User: The target is a SLAP domain-containing protein from Bacillaceae.

Target sequence: MQKLLYEPTWDKALSDKDRTLINRVFLETKASTNNKIEFSKIREAFNHKGELLVMVLIHNSTKVEFVFKEEMLHYVENDIVIAAHVFTLPSLISEPGTSMPWTFIFPVETLRSMPALNNGKLEFAIN

Starting binder: MKKYTKEEVDLIIDLYSEYAKKHGINEEVYLNKFEGMTKNEAANWILKYFGKEIKEYYKKRLQ

Co-folded model of the target and the binder:
């Protein structure tokens, strides 16, 4: 059974409101058991530096740990790649059978066009 | 609860924001945590729950 886990710093930092939102997204998406790494978007935003922030649940429905090592991710709106960036996150370990929240930060220079910040999704560049 | 100077509060919040970003926590998430708090209240909370982490990050900034 897929379990919702928080990285310890997230566990300290979340408000009850944010916990409720994350749990709702988890319950709506946990039934997908595709034996792969998938993302469910929670929200996107810009920060004051103009970086694109994409908050997702990382679903690992496989039987092995997953670590981001030179992984190209795309932020996509309406089948258009808006941003593309390579992520290496050695301290982020996605455990088998778990879903966990994370925010991927796309630097300004990785934006290919102006995002509308609706109907966006995060995906691996090549499946 | 300790009362900090404006400069101390600004430093504590800045260090926390940089530490939180390293752990994939965006500004909206941690600002929601502090909703309804004064800056001094937020600084006290940060030091209570993340004081060790903030100290380590500050040492790195001084280098």
């Amino acid at each position: 059974m897929q379990k919702l886990l928080y990285e310890p710093t997230w566990d300290k930092a979340l408000s009850d409101k944010d916990r409720t939102l994350i749990n709702r997204v988890f319950l709506e998406t946990k039934a997908s058991t595709n034996n792969k790494i998938e993302f469910s978007k929670i929200r996107e935003a810009f920060n004051h530096k103009g970086e694109l922030l994409v908050m997702v649940l990382i679903h690992n429905s496989t039987k092995v740990e997953f670590v981001f090592k030179e992984e190209m991710l795309h932020y996509v709106e309406n089948d258009i790649v808006i941003a593309a960036h390579v992520f290496t996150l050695p301290s982020l370990i996605s455990e088998p059978g778990t879903s966990m929240p994370w925010t991927f930060i796309f630097p300004v220079e990785t934006l290919r066009s102006m995002p509308a910040l609706n109907n966006g999704k995060l995906e691996f560049a090549i499946n | 609860m300790k009362k900090y100077t404006k400069e101390e509060v600004d430093l504590i919040i800045d260090l926390y924001s940089e530490y939180a970003k390293k752990h994939g926590i965006n500004e909206e998430v941690y600002l929601n945590k502090f909703e309804g708090m004064t800056k001094n209240e937020a600084a006290n909370w940060i030091l209570k729950y993340f004081g060790k982490e903030i100290k380590e990050y500050y040492k790195k900034r001084l280098q």

Reply: All structures and binding changes here are computed rather than measured, and reflect how a prediction rates each variant's interface.

User: What happens on swapping the binder's glycine 24 to glutamine and valine 29 to histidine?

Reply: The modelled interaction gets much weaker, with no reliable pose. Originally, loop residue Gly24 hydrogen-bonds through its backbone to target Thr103, while Val29 in helix 2 rests against target Trp10 and Met55. Larger side chains may crowd either site, but their effects cannot be separated.

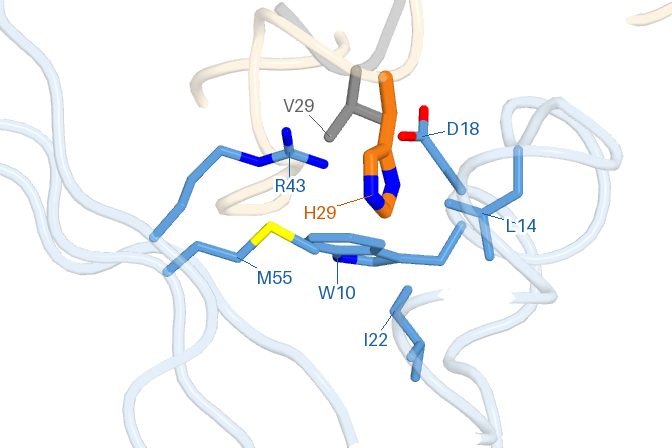
Valine 29 to histidine, overlaid on the earlier pose, with the old side chain gray, the new one orange, and target residues including Trp10 and Met55 blue. Dashes in these pictures mark polar contacts in a single prediction; the text goes by what most predictions agree on, which may be fewer bonds.

User: What about lysine 33 to leucine, in helix 2?

Reply: This variant ranks far lower and cannot be placed with confidence. Lys33 touches target Ala13 and hydrogen-bonds to the backbone of target Leu14, a bond leucine's side chain cannot make.

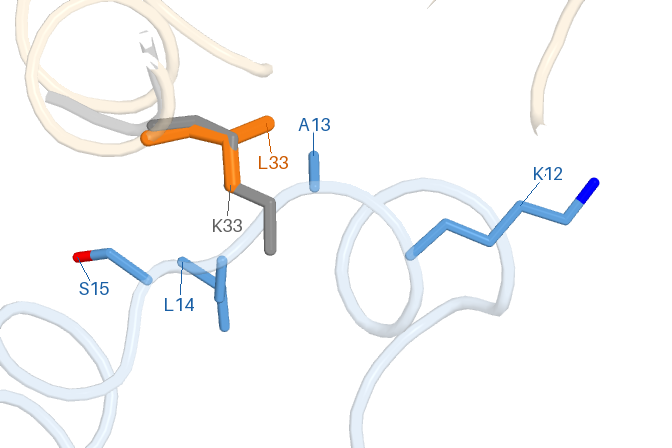
Lysine 33 to leucine, beside target Ala13 and Leu14.

User: And glutamate 28 to tryptophan, in the same helix?

Reply: The calculation disfavors it and leaves the pose uncertain. Glu28 forms a salt bridge with target Arg43, which a bulky, neutral ring cannot reproduce.

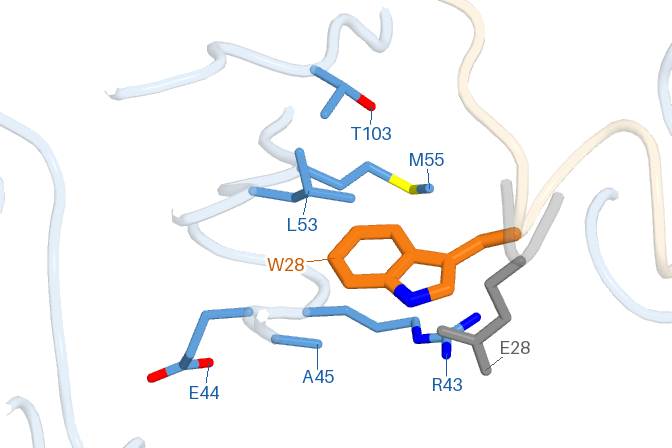
Glutamate 28 to tryptophan, near target Arg43 and Leu53.

User: How does tyrosine 49 to asparagine fare?

Reply: It is predicted to be helpful and enters the working design. Both residues bond to target Lys12 through the backbone of helix 3, so that contact needs no ring. Binder Asn26 loses its bond to target Thr103, and the contacts do not explain the gain.

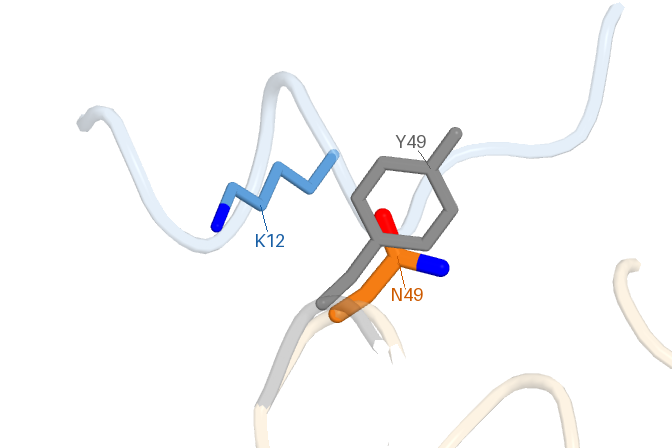
Tyrosine 49 to asparagine, beside target Lys12.

User: What does isoleucine 25 to lysine do in the loop?

Reply: It makes the modelled interaction much weaker, and no dependable pose emerges. Ile25 nestles against target Thr9 and Trp10, a largely nonpolar contact that probably accommodates a long, charged side chain poorly.

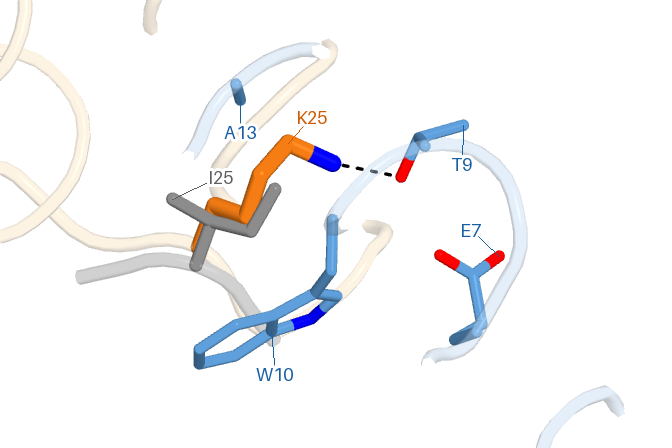
Isoleucine 25 to lysine, near target Thr9 and Trp10.

User: And lysine 22 to glutamate, in helix 1?

Reply: This ranks higher and becomes the working design. Lys22 only grazes target Ser91 and Trp102, whereas Glu22 lies against Ser91 and hydrogen-bonds to it, plausibly because a carboxylate suits that hydroxyl. Binder Glu28 also trades its salt bridge with target Arg43 for a backbone hydrogen bond, and gains contacts with target Leu53 and Thr103.

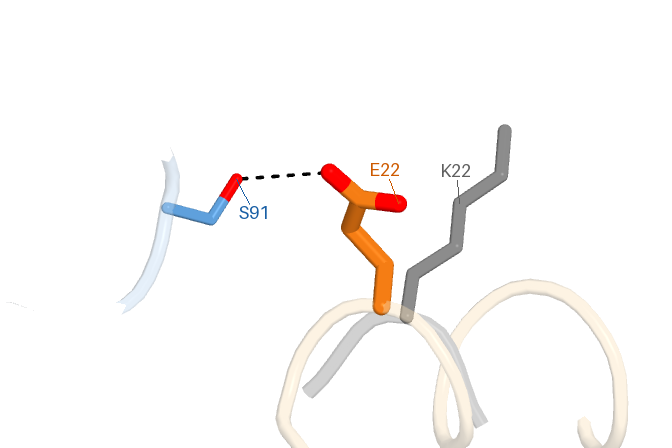
Lysine 22 to glutamate, beside target Ser91.

User: What about isoleucine 25 to leucine?

Reply: The calculation strongly disfavors it. Leu25 still touches target Thr9 and Trp10, but binder Glu22 loses target Ser91, even as some earlier bonds return elsewhere. Moving the side chain's branch away from the backbone may change how the loop sits.

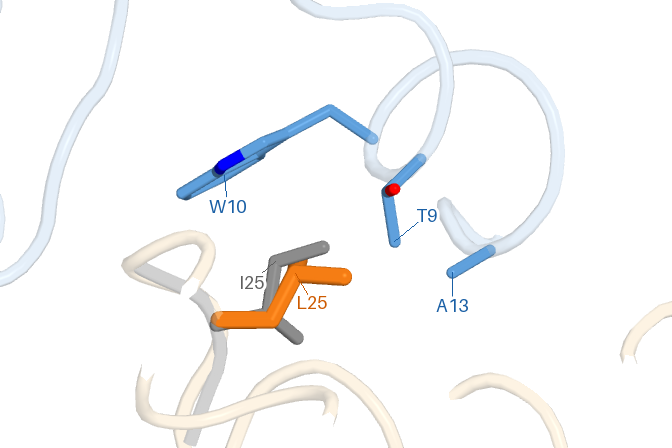
Isoleucine 25 to leucine, near target Thr9, Trp10 and Ala13.

User: How about histidine 23 to methionine, in helix 1?

Reply: That swap is predicted to be very harmful. Met23 keeps the contact with target Thr9 and the backbone bond to target Trp10, but loses histidine's hydrogen bonds to target Glu7 and Thr9. Binder Glu22 also leaves target Ser91. The polar ring seems to supply something that bulk alone cannot.

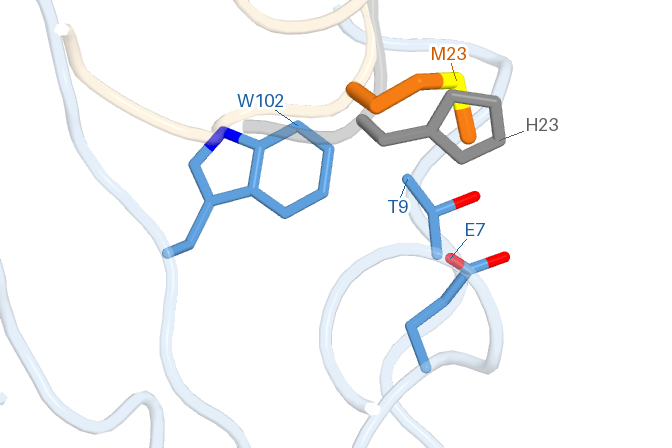
Histidine 23 to methionine, near target Glu7 and Thr9.

User: What if isoleucine 25 to valine comes with asparagine 26 to serine?

Reply: The modelled interaction gets stronger, and both loop swaps join the working design. Val25 keeps target Trp10 and touches Ala13 instead of Thr9. Ser26 retains target Leu53 and adds packing and a hydrogen bond with Thr103. Binder Glu28 and Glu53 regain salt bridges to target Arg43 and Lys12, respectively. Smaller residues may seat the loop better, though neither swap can be credited alone.

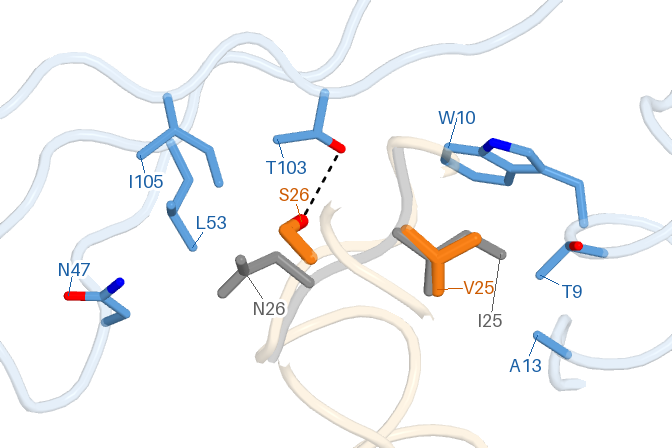
Isoleucine 25 to valine and asparagine 26 to serine, among target Trp10, Ala13, Leu53 and Thr103.

User: And serine 26 to aspartate?

Reply: It ranks far below the working design. Asp26 keeps serine's contacts with target Leu53 and Thr103, so these do not explain the drop. Binder Lys21 gains a salt bridge to target Glu51, but the hydrogen bond to target Ser91 and the salt bridge to target Lys12 disappear. A charge beside nonpolar Leu53 may be costly.

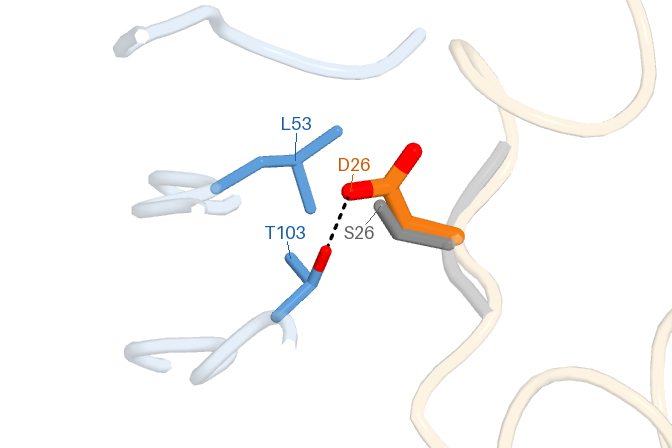
Serine 26 to aspartate, beside target Leu53 and Thr103.

User: What comes of glycine 24 to tyrosine with lysine 33 to tryptophan?

Reply: The pair is strongly disfavored by the calculation, which finds no trustworthy pose. Large rings could disrupt Gly24's close approach to target Thr103, Lys33's bond to target Leu14, or both.

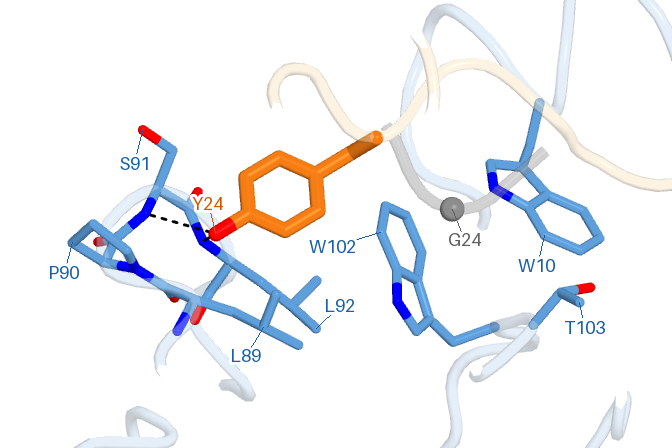
Glycine 24 to tyrosine, near target Trp10, Trp102 and Thr103.

User: How does glutamate 27 to arginine do, in helix 2?

Reply: It is predicted to be harmful. Glu27 lies against target Asn47 and His48, bonding to the histidine's side chain and backbone. Arg27 merely touches His48, and binder Ser26 loses its bond to target Thr103. This site appears to prefer a hydrogen-bond acceptor.

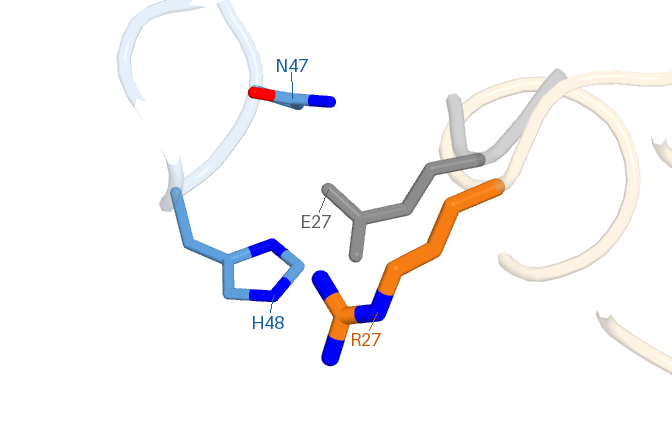
Glutamate 27 to arginine, beside target Asn47 and His48.

User: And glutamate 28 to proline together with lysine 33 to arginine?

Reply: The variant ranks lower. Pro28 touches target Leu53 but gives up the salt bridge to target Arg43, while Arg33 stays against target Ala13 without bonding to Leu14. Either loss could matter, as could proline's constraint on the helix backbone.

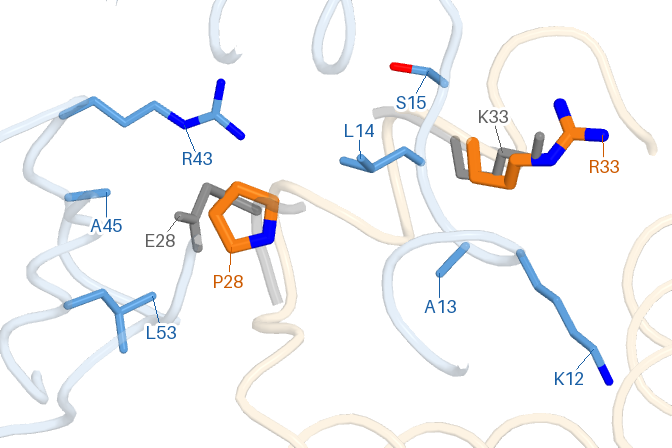
Glutamate 28 to proline and lysine 33 to arginine, near target Ala13, Leu14, Arg43 and Leu53.

User: What about asparagine 32 to phenylalanine, in helix 2?

Reply: The modelled interaction gets weaker. Asn32 hydrogen-bonds to target Asp18, whereas Phe32 leans on target Arg43. The ring's contact apparently does not make up for the lost polar pairing.

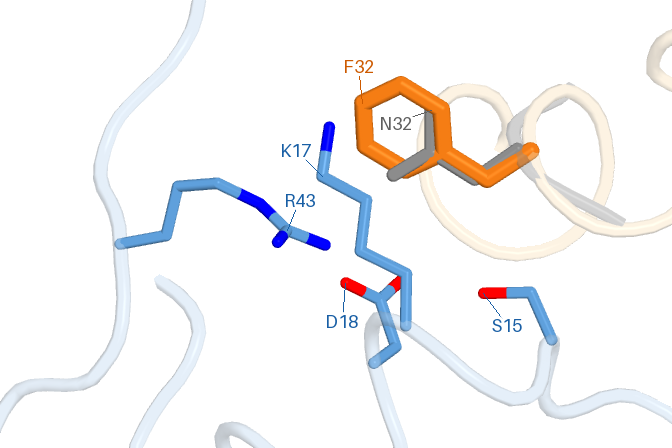
Asparagine 32 to phenylalanine, near target Asp18 and Arg43.

User: What does glycine 24 to asparagine do?

Reply: This swap ranks far lower. Asn24 reaches target Trp10, Trp102 and the Thr103 backbone, but glycine's backbone-to-backbone bond with Thr103 is gone. Neighboring binder His23 also loses its bonds to target Glu7 and Trp10, suggesting that a side chain here displaces this stretch of the binder.

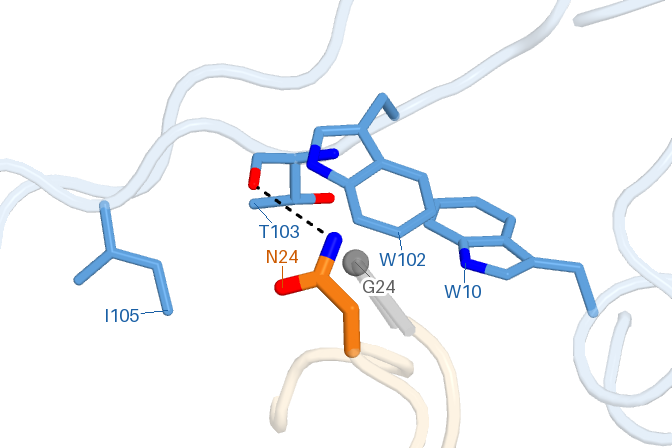
Glycine 24 to asparagine, among target Trp10, Trp102 and Thr103.

User: How about serine 26 to glutamate?

Reply: The calculation disfavors it. Glu26 touches target Ile105 as well as Leu53 and Thr103, but lacks serine's hydrogen bond. As with aspartate, the bond to target Ser91 and the salt bridge to target Lys12 vanish, consistent with negative charge fitting poorly here.

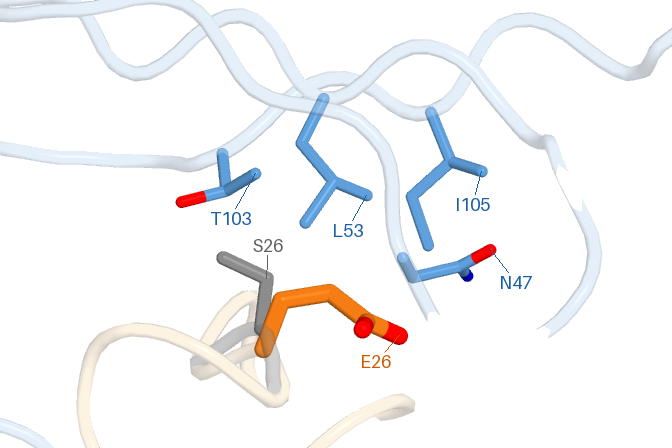
Serine 26 to glutamate, near target Leu53, Thr103 and Ile105.

User: And asparagine 32 to methionine?

Reply: Methionine is predicted to be harmful. It rests against target Ser15 and gives up the hydrogen bond to target Asp18. Phenylalanine loses the same bond, so a polar partner for Asp18 probably matters.

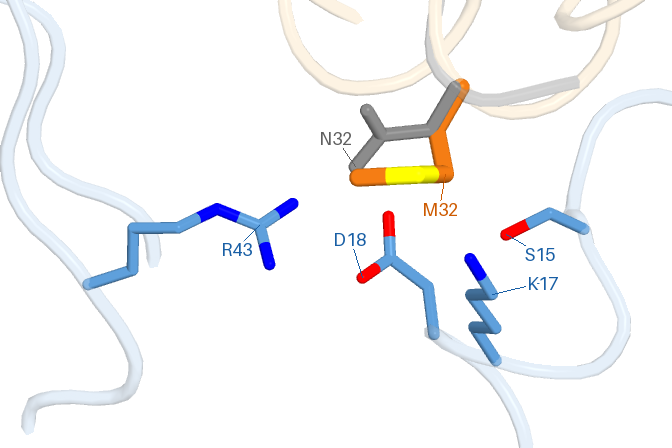
Asparagine 32 to methionine, near target Ser15 and Asp18.

User: Which design ranks highest overall?

Reply: It is the working design carrying lysine 22 to glutamate, isoleucine 25 to valine, asparagine 26 to serine and tyrosine 49 to asparagine. It ranks far above the start, and its interface is predicted with confidence.

Its sequence: MKKYTKEEVDLIIDLYSEYAKEHGVSEEVYLNKFEGMTKNEAANWILKNFGKEIKEYYKKRLQ

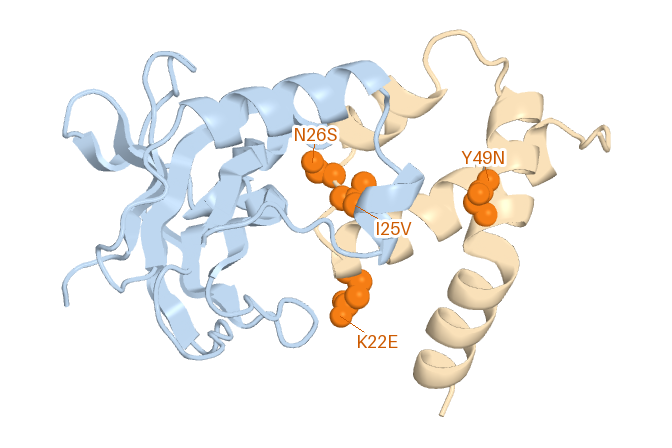
The whole final complex, with the target pale blue, the binder pale orange and side chains that differ from the start as orange spheres.

User: What does this target want from a binder?

Reply: The predictions favor a compact binder loop: Gly24 for backbone pairing with target Thr103, a nonpolar, beta-branched residue such as Val25 against target Trp10, and small, neutral Ser26 beside target Leu53 and Thr103. Nearby, binder Val29 covers target Trp10 and Met55, though it is never swapped alone.

Around that core, they favor matched polar partners: binder Glu22 for target Ser91, His23 for target Glu7, Glu27 for target His48, Glu28 for target Arg43, Asn32 for target Asp18 and Lys33 for the backbone of target Leu14. At binder position 49, asparagine outranks tyrosine for no clear reason.

They disfavor giving the binder a side chain at 24, leucine or lysine at 25, or negative charge at 26. Reversing the charge at 27, or replacing the polar groups at 23, 28, 32 or 33 with hydrophobic ones, is also predicted to weaken binding.